Changing a minibinder against a PadR transcription regulator

The target was the N-terminal domain-containing protein of a PadR-type transcription regulator. Its site spanned helical residues (Y30, G46, G47, Y50, P51, N54, R55, E57, E58), strand residues (F66, R75, R76, Y78) and loop residues (H43, K45, P73, G74).

Target sequence: MATDRRASWLKGVLDLLVLSCLTEGESYGYAIAHTLDAAGLGHIKGGTLYPVLNRLEEAGLVRAEFRAAERGPGRRYYRLTDEGRATLRHQSAQWETFQDSVRRVLTTPGGER

The starting binder, a 71-residue minibinder, met this site mainly through its second and third helices and served as the first working design.

Starting sequence: SEEEERLLRAARRLLAKGQRMVEAGADIEVVFDLLQEARAKTDVSLNPAIEELFSEVFDKIEEYYERKRAQ

Co-folded model of the target and the binder:
Amino acid sequence: MATDRRASWLKGVLDLLVLSCLTEGESYGYAIAHTLDAAGLGHIKGGTLYPVLNRLEEAGLVRAEFRAAERGPGRRYYRLTDEGRATLRHQSAQWETFQDSVRRVLTTPGGER
Amino acid sequence: SEEEERLLRAARRLLAKGQRMVEAGADIEVVFDLLQEARAKTDVSLNPAIEELFSEVFDKIEEYYERKRAQ
């Protein structure tokens, strides 16, 4: 079955989810994609994920640093800035309210007017 | 415009670089990390049109990677 519904819904929240993946520490693109996939959100293509990371970096919500490895290729690590943590807190609260409203409509047959 | 042509050239260079890295056997995660570092050095300001252009570059490289793996 197609997963286009999930992709459509993710467009509105992916920035927030990416910020959330960074709350426990630094991470890199593949690890972030893996976390989201493991949570049941499906495979996030690089063409979707990396522009999000770029947008967040340009907005000052994350900071990126390339780190060389002792063996193998280095990684581009991302971490939350102070502004990123504040944005995550505010938008998470807003999303929770939005999510609750959606759930109420979906669990109330016929909907109230 | 001259700025638009510069951006297209930068995008084409990144696409070619990513494809060469895939041909050399690099894992897609490594390819994307290195391309992000290279993009950061081009000093290109992001806006919706630029974001879409780079999204297409990453998608094309990922499609190329998947084709090579399927062979």
């Amino acid at each position: 079955m197609a997963t286009d519904r999930r992709a459509s819904w993710l467009k509105g929240v992916l920035d927030l989810l990416v910020l959330s993946c960074l709350t426990e520490g630094e991470s890199y693109g593949y690890a972030i994609a893996h976390t989201l996939d493991a949570a049941g959100l499906g495979h996030i293509k690089g063409g979707t994920l990396y522009p999000v990371l770029n947008r967040l970096e340009e907005a000052g919500l994350v900071r990126a640093e390339f780190r060389a490895a002792e063996r193998g290729p280095g990684r581009r690590y991302y971490r939350l800035t102070d502004e990123g943590r504040a944005t995550l807190r505010h938008q998470s609260a807003q999303w929770e309210t939005f999510q609750d409203s959606v759930r109420r409509v979906l669990t109330t047959p016929g909907g109230e007017r | 415009s001259e700025e638009e042509e510069r951006l297209l050239r930068a995008a084409r260079r990144l696409l070619a670089k990513g494809q060469r890295m895939v041909e050399a056997g690099a894992d897609i995660e490594v390819v994307f990390d290195l391309l992000q570092e290279a993009r950061a050095k081009t000093d290109v300001s992001l806006n919706p049109a630029i974001e879409e252009l780079f999204s297409e570059v990453f998608d094309k490289i990922e499609e190329y990677y998947e084709r090579k793996r399927a062979q």

All structures and binding effects here were computed, not measured, and could be mistaken.

With E62->V, the first candidate was predicted to bind far less tightly. Binder E62, on helix 3, had hydrogen-bonded to target H43 and the G46 backbone while resting against K45. Valine's short, nonpolar side chain cannot make those bonds, which may explain why no reliable pose emerged.

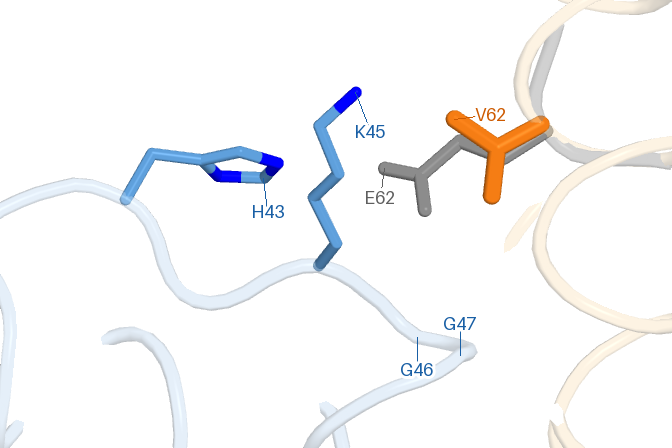
E62->V (old side chain gray, new orange) overlaid on the earlier pose, with target H43, K45, G46 and G47 in blue. In every panel, a dashed line is a polar contact in that particular model; the text goes by what most predictions agree on, which may be fewer bonds.

From what the model said, E37->K + E51->Q likely diminished binding. Binder E37 on helix 2 had formed a salt bridge with target R76, and binder E51 on helix 3 another with target R55. The pair gave up both negative charges and put a positive one near R76. The pose became uncertain, and neither change could be singled out.

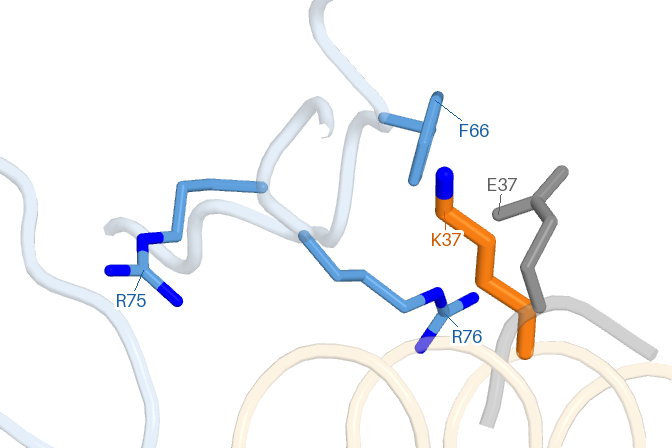
E37->K overlaid on the earlier pose, beside target F66, R75 and R76.

Relative to the working design, V30->L gave a roughly equivalent binder in the prediction. Both side chains lay against target P73 from helix 2, so the extra carbon seemed to add little. Valine stayed.

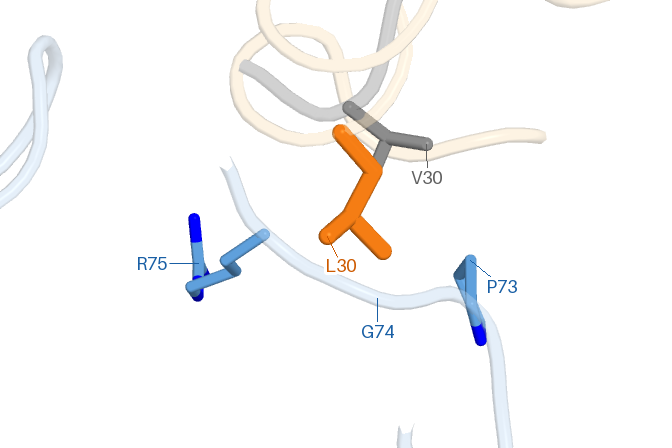
V30->L beside target P73, G74 and R75.

Carrying E29->D + F54->I, the binder was expected to attach more firmly, and this became the working design. The shorter acid on helix 2 kept its salt bridge to target R75 and its contact with Y30. On helix 3, I54 grazed target N54, whereas the phenylalanine had no lasting contact. Binder D33 gained a hydrogen bond to target Y50, while binder Q36 lost one to target Y78 and binder L46 left target E58. Credit could not be divided between the changes.

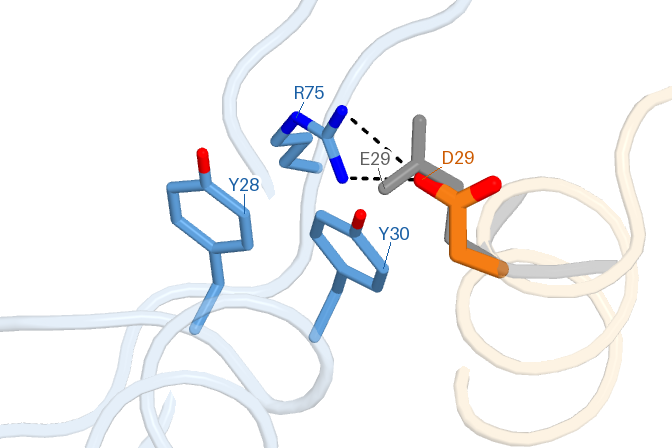
E29->D beside target Y28, Y30 and R75.

The candidate with V30->E badly underperformed the working design in the model. Glutamate did not keep valine's contact with target P73, and the pose shifted, costing hydrogen bonds from binder Q36 to target N54 and from binder E62 to target G46. A charged group probably suited the nonpolar proline ring poorly.

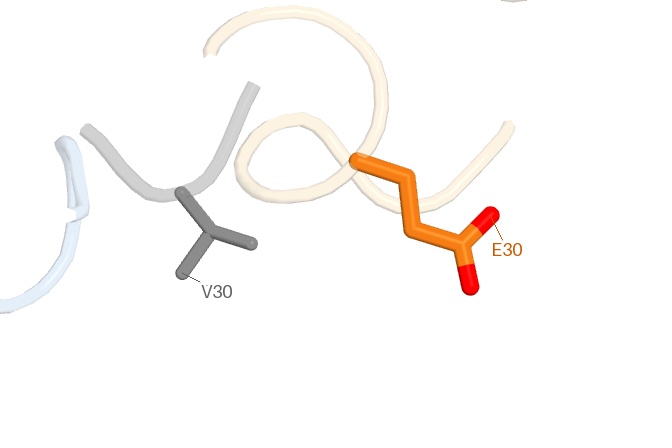
V30->E, with the old binder overlaid on the new pose and no target residue near enough to draw.

Following E37->I + E62->I, predicted binding was much weaker, with no dependable pose. Isoleucine could replace neither the salt bridge from binder E37 to target R76 nor the hydrogen bond from binder E62 to the target's G46 backbone. Either loss might have been enough.

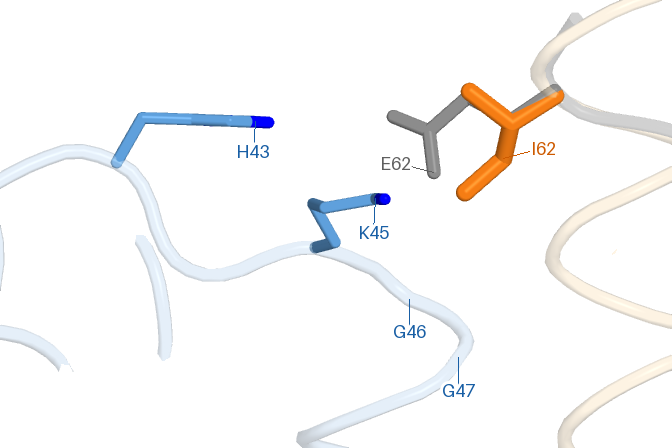
E62->I overlaid on the earlier pose, beside target H43, K45, G46 and G47.

With E37->P + E62->S, the binder appeared far less tightly bound in the model, which could not place it with confidence. Proline removed the charge facing target R76 and may have distorted helix 2. Serine can hydrogen-bond, but was perhaps too short to reach target G46.

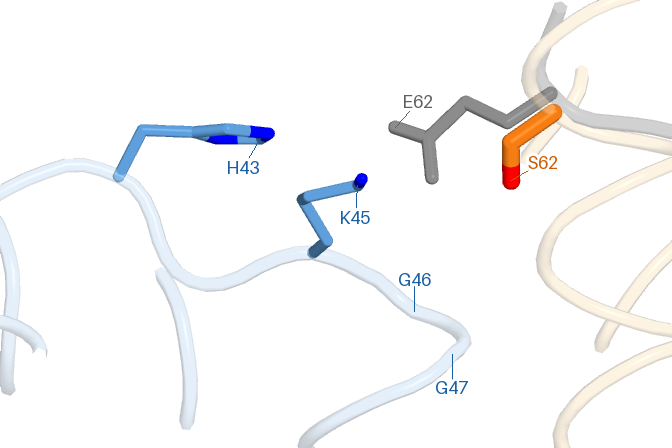
E62->S overlaid on the earlier pose, near target H43, K45, G46 and G47.

According to the model, E37->R + E51->M likely cut binding sharply, and the pose was unresolved. Arginine would face the like charge of target R76. Methionine could not reproduce the hydrogen bond that binder E51 made to target N54 in this working design.

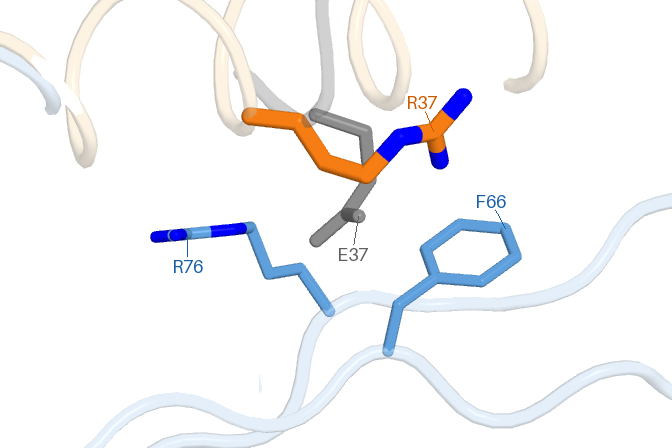
E37->R overlaid on the earlier pose, beside target F66 and R76.

Compared with the working design, Q36->M + S55->A made a far poorer predicted binder, with no trustworthy pose. Binder Q36 on helix 2 had lain against target Y50 and hydrogen-bonded to N54. Binder S55 on helix 3 had hydrogen-bonded to the target's G47 backbone. Both polar groups went at once, so this candidate alone could not show which mattered.

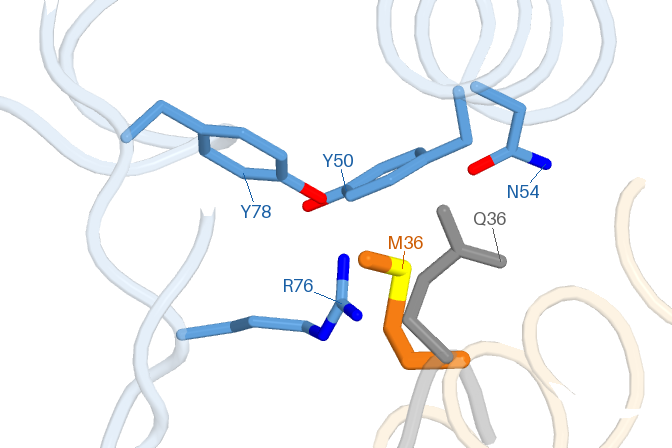
Q36->M overlaid on the earlier pose, among target Y50, N54, R76 and Y78.

Carrying E37->M + E62->T, the binder was expected to attach much less firmly, and its placement was uncertain. Methionine might still cover target F66, as E37 had, but offered no charge for R76. Threonine, like the other replacements at binder position 62, lacked glutamate's reach and charge.

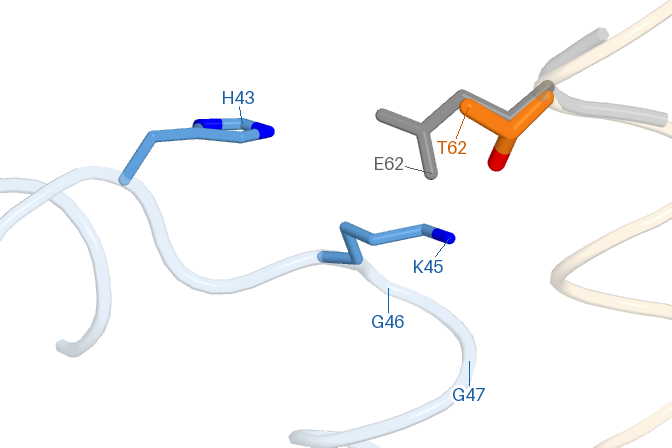
E62->T overlaid on the earlier pose, beside target H43, K45, G46 and G47.

The candidate with D59->W fell far behind the working design in predicted binding and had no settled pose. Binder D59, on helix 3, had only brushed target K45 and G47. Such light contacts explained little, though a bulky indole may have crowded the target backbone, or the charge near K45 may have been missed.

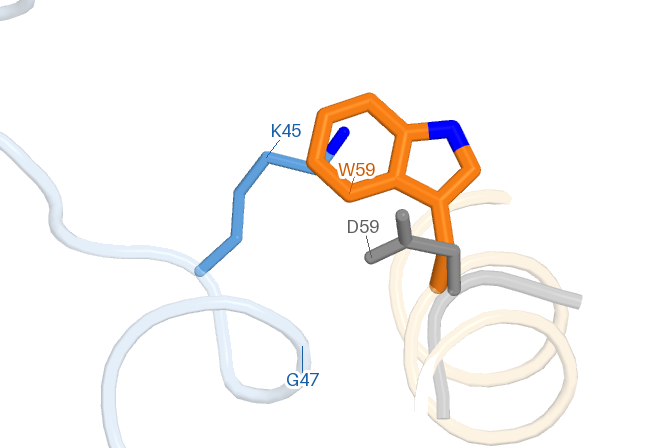
D59->W overlaid on the earlier pose, beside target K45 and G47.

Following F32->L + L34->S on helix 2, the binder was predicted to bind less tightly. L32 still met target Y50 but lost the ring's contact with G46, and S34 gave up leucine's contact with target F66. Binder S55 and D59 gained contacts with target G47, and binder E62 with target K45, but these apparently did not offset the lost nonpolar packing.

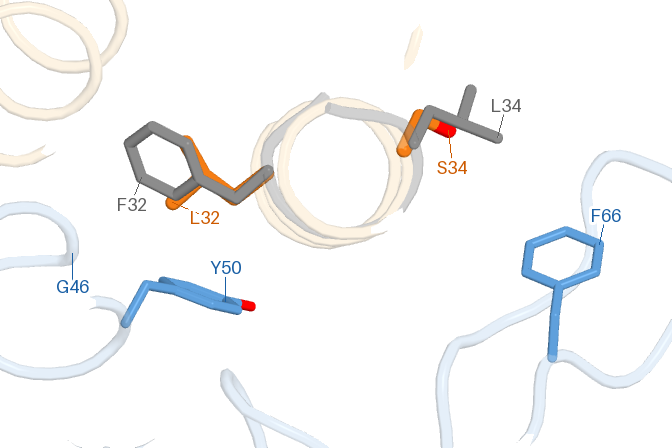
F32->L + L34->S with target G46, Y50 and F66.

With Q36->N + E37->D, modelled binding was far weaker, and no convincing pose remained. Each change kept the functional group but shortened the side chain by one carbon. Reach therefore seemed important, toward target Y50 and N54, toward target F66 and R76, or both.

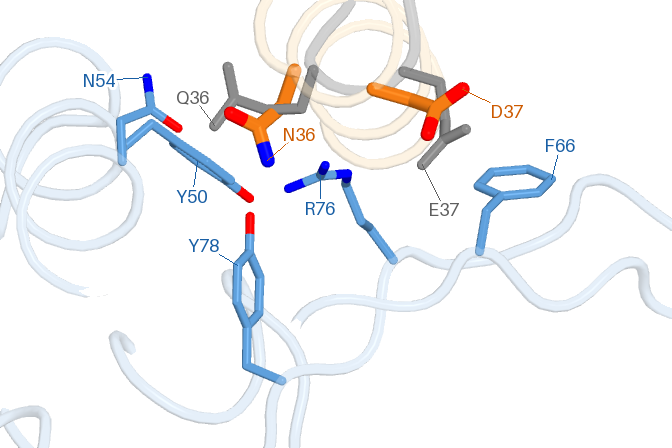
Q36->N + E37->D overlaid on the earlier pose, with target Y50, N54, F66, R76 and Y78.

From what the model said, Q36->M alone likely enhanced binding greatly, and it was carried into the working design. Methionine gave up the hydrogen bond to target N54 but nestled against Y50, N54 and R76. Binder D33 gained a hydrogen bond to the target's R76 backbone, while binder E51 settled against target P51 and binder I54 against target Y50. A long, flexible, nonpolar chain apparently filled this spot better than an amide. The result also pointed to S55->A as the costly half of the earlier pair.

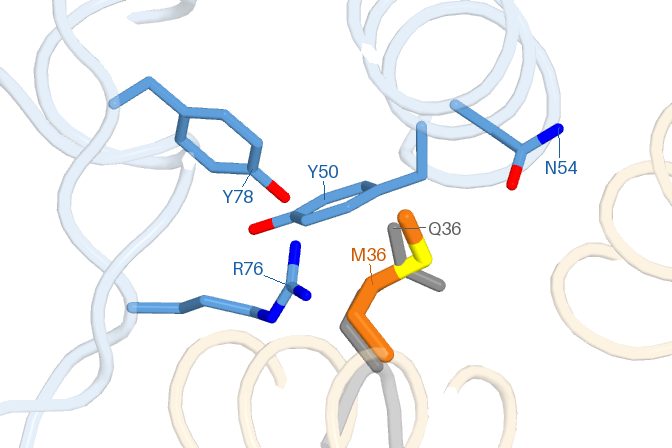
Q36->M among target Y50, N54, R76 and Y78.

Against this working design, A40->S gave a much poorer binder in the prediction. Both side chains, on helix 2, only skimmed target R76, but binder D33 lost its hydrogen bond to that residue's backbone. The added hydroxyl may have disturbed a close fit, although the contacts did not fully explain so large a drop.

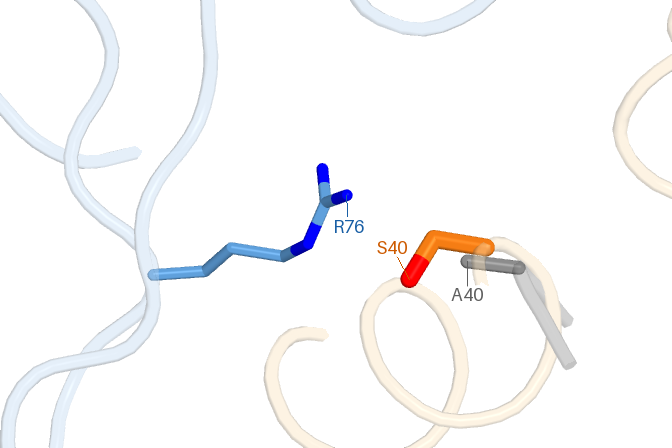
A40->S beside target R76.

Carrying D29->Y + I54->T, the binder was expected to attach less firmly. Tyrosine spread over target G29, Y30, A33 and Y50 but gave up the salt bridge to R75. Threonine lost isoleucine's packing against target Y50, P51 and N54. Binder M36 also parted from target R76, and binder R39 lost its salt bridge to target E57. The new aromatic contacts seemed not to cover these combined losses.

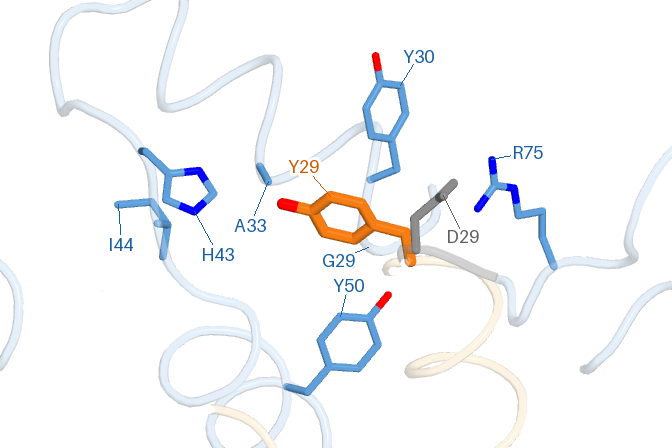
D29->Y with target G29, Y30, A33, Y50 and R75.

The candidate with N47->V was predicted to underperform the working design by a wide margin, with no reliable pose. Binder N47 sat in the loop before helix 3 without persistent target contact, so the contacts offered no explanation. Asparagine may have helped shape the loop or cap the helix.

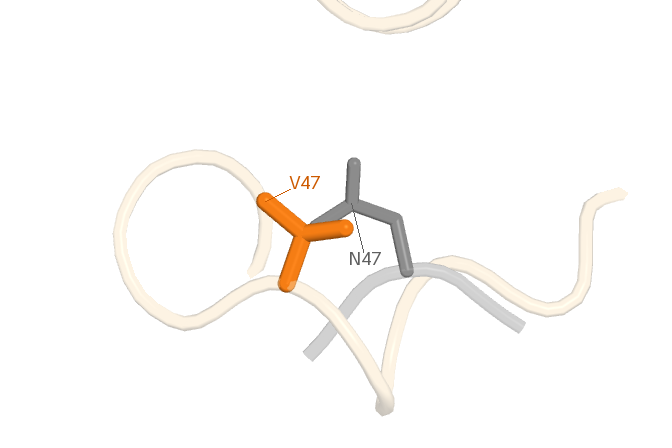
N47->V overlaid on the earlier pose, with no target residue near enough to draw.

The best design overall carried E29->D + Q36->M + F54->I. It was predicted to bind far better than the start, with a confidently modelled interface.

Final sequence: SEEEERLLRAARRLLAKGQRMVEAGADIDVVFDLLMEARAKTDVSLNPAIEELISEVFDKIEEYYERKRAQ

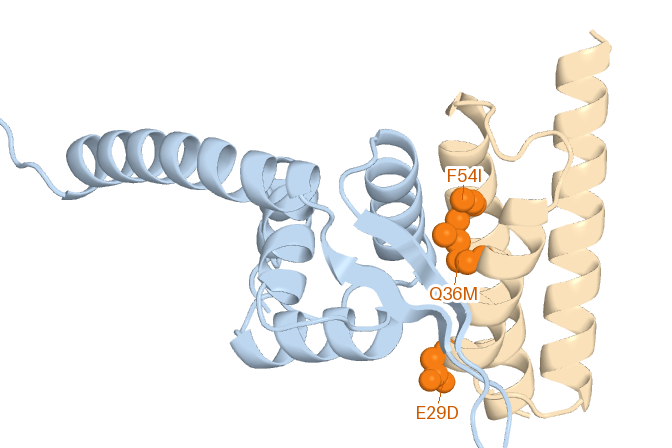
The final complex, with the target pale blue, the binder pale orange and the changed side chains as orange spheres.

The predictions favored a nonpolar core around target Y50, formed by binder F32, M36, I54 and F58, with M36 the clearest single gain. Nearby, they favored valine or leucine at binder position 30 against target P73, and retained binder L34 against target F66.

Around that core, the favored design set acids against the target's arginines: binder D29 and D33 at R75, E37 at R76, and E51 at R55. Binder R39 paired with target E57. Every replacement of E37 lowered predicted binding, though each came with a second change. The predictions also favored the small hydroxyl of binder S55 at the target's G47 backbone, and keeping binder E62 despite its lack of steady contact in the final model.

They argued against glutamate at binder position 30, serine at 40, valine at 47, tryptophan at 59 and short neutral side chains at 62. Several of these positions had little or no target contact, so sparse contact did not mean a position was free to change.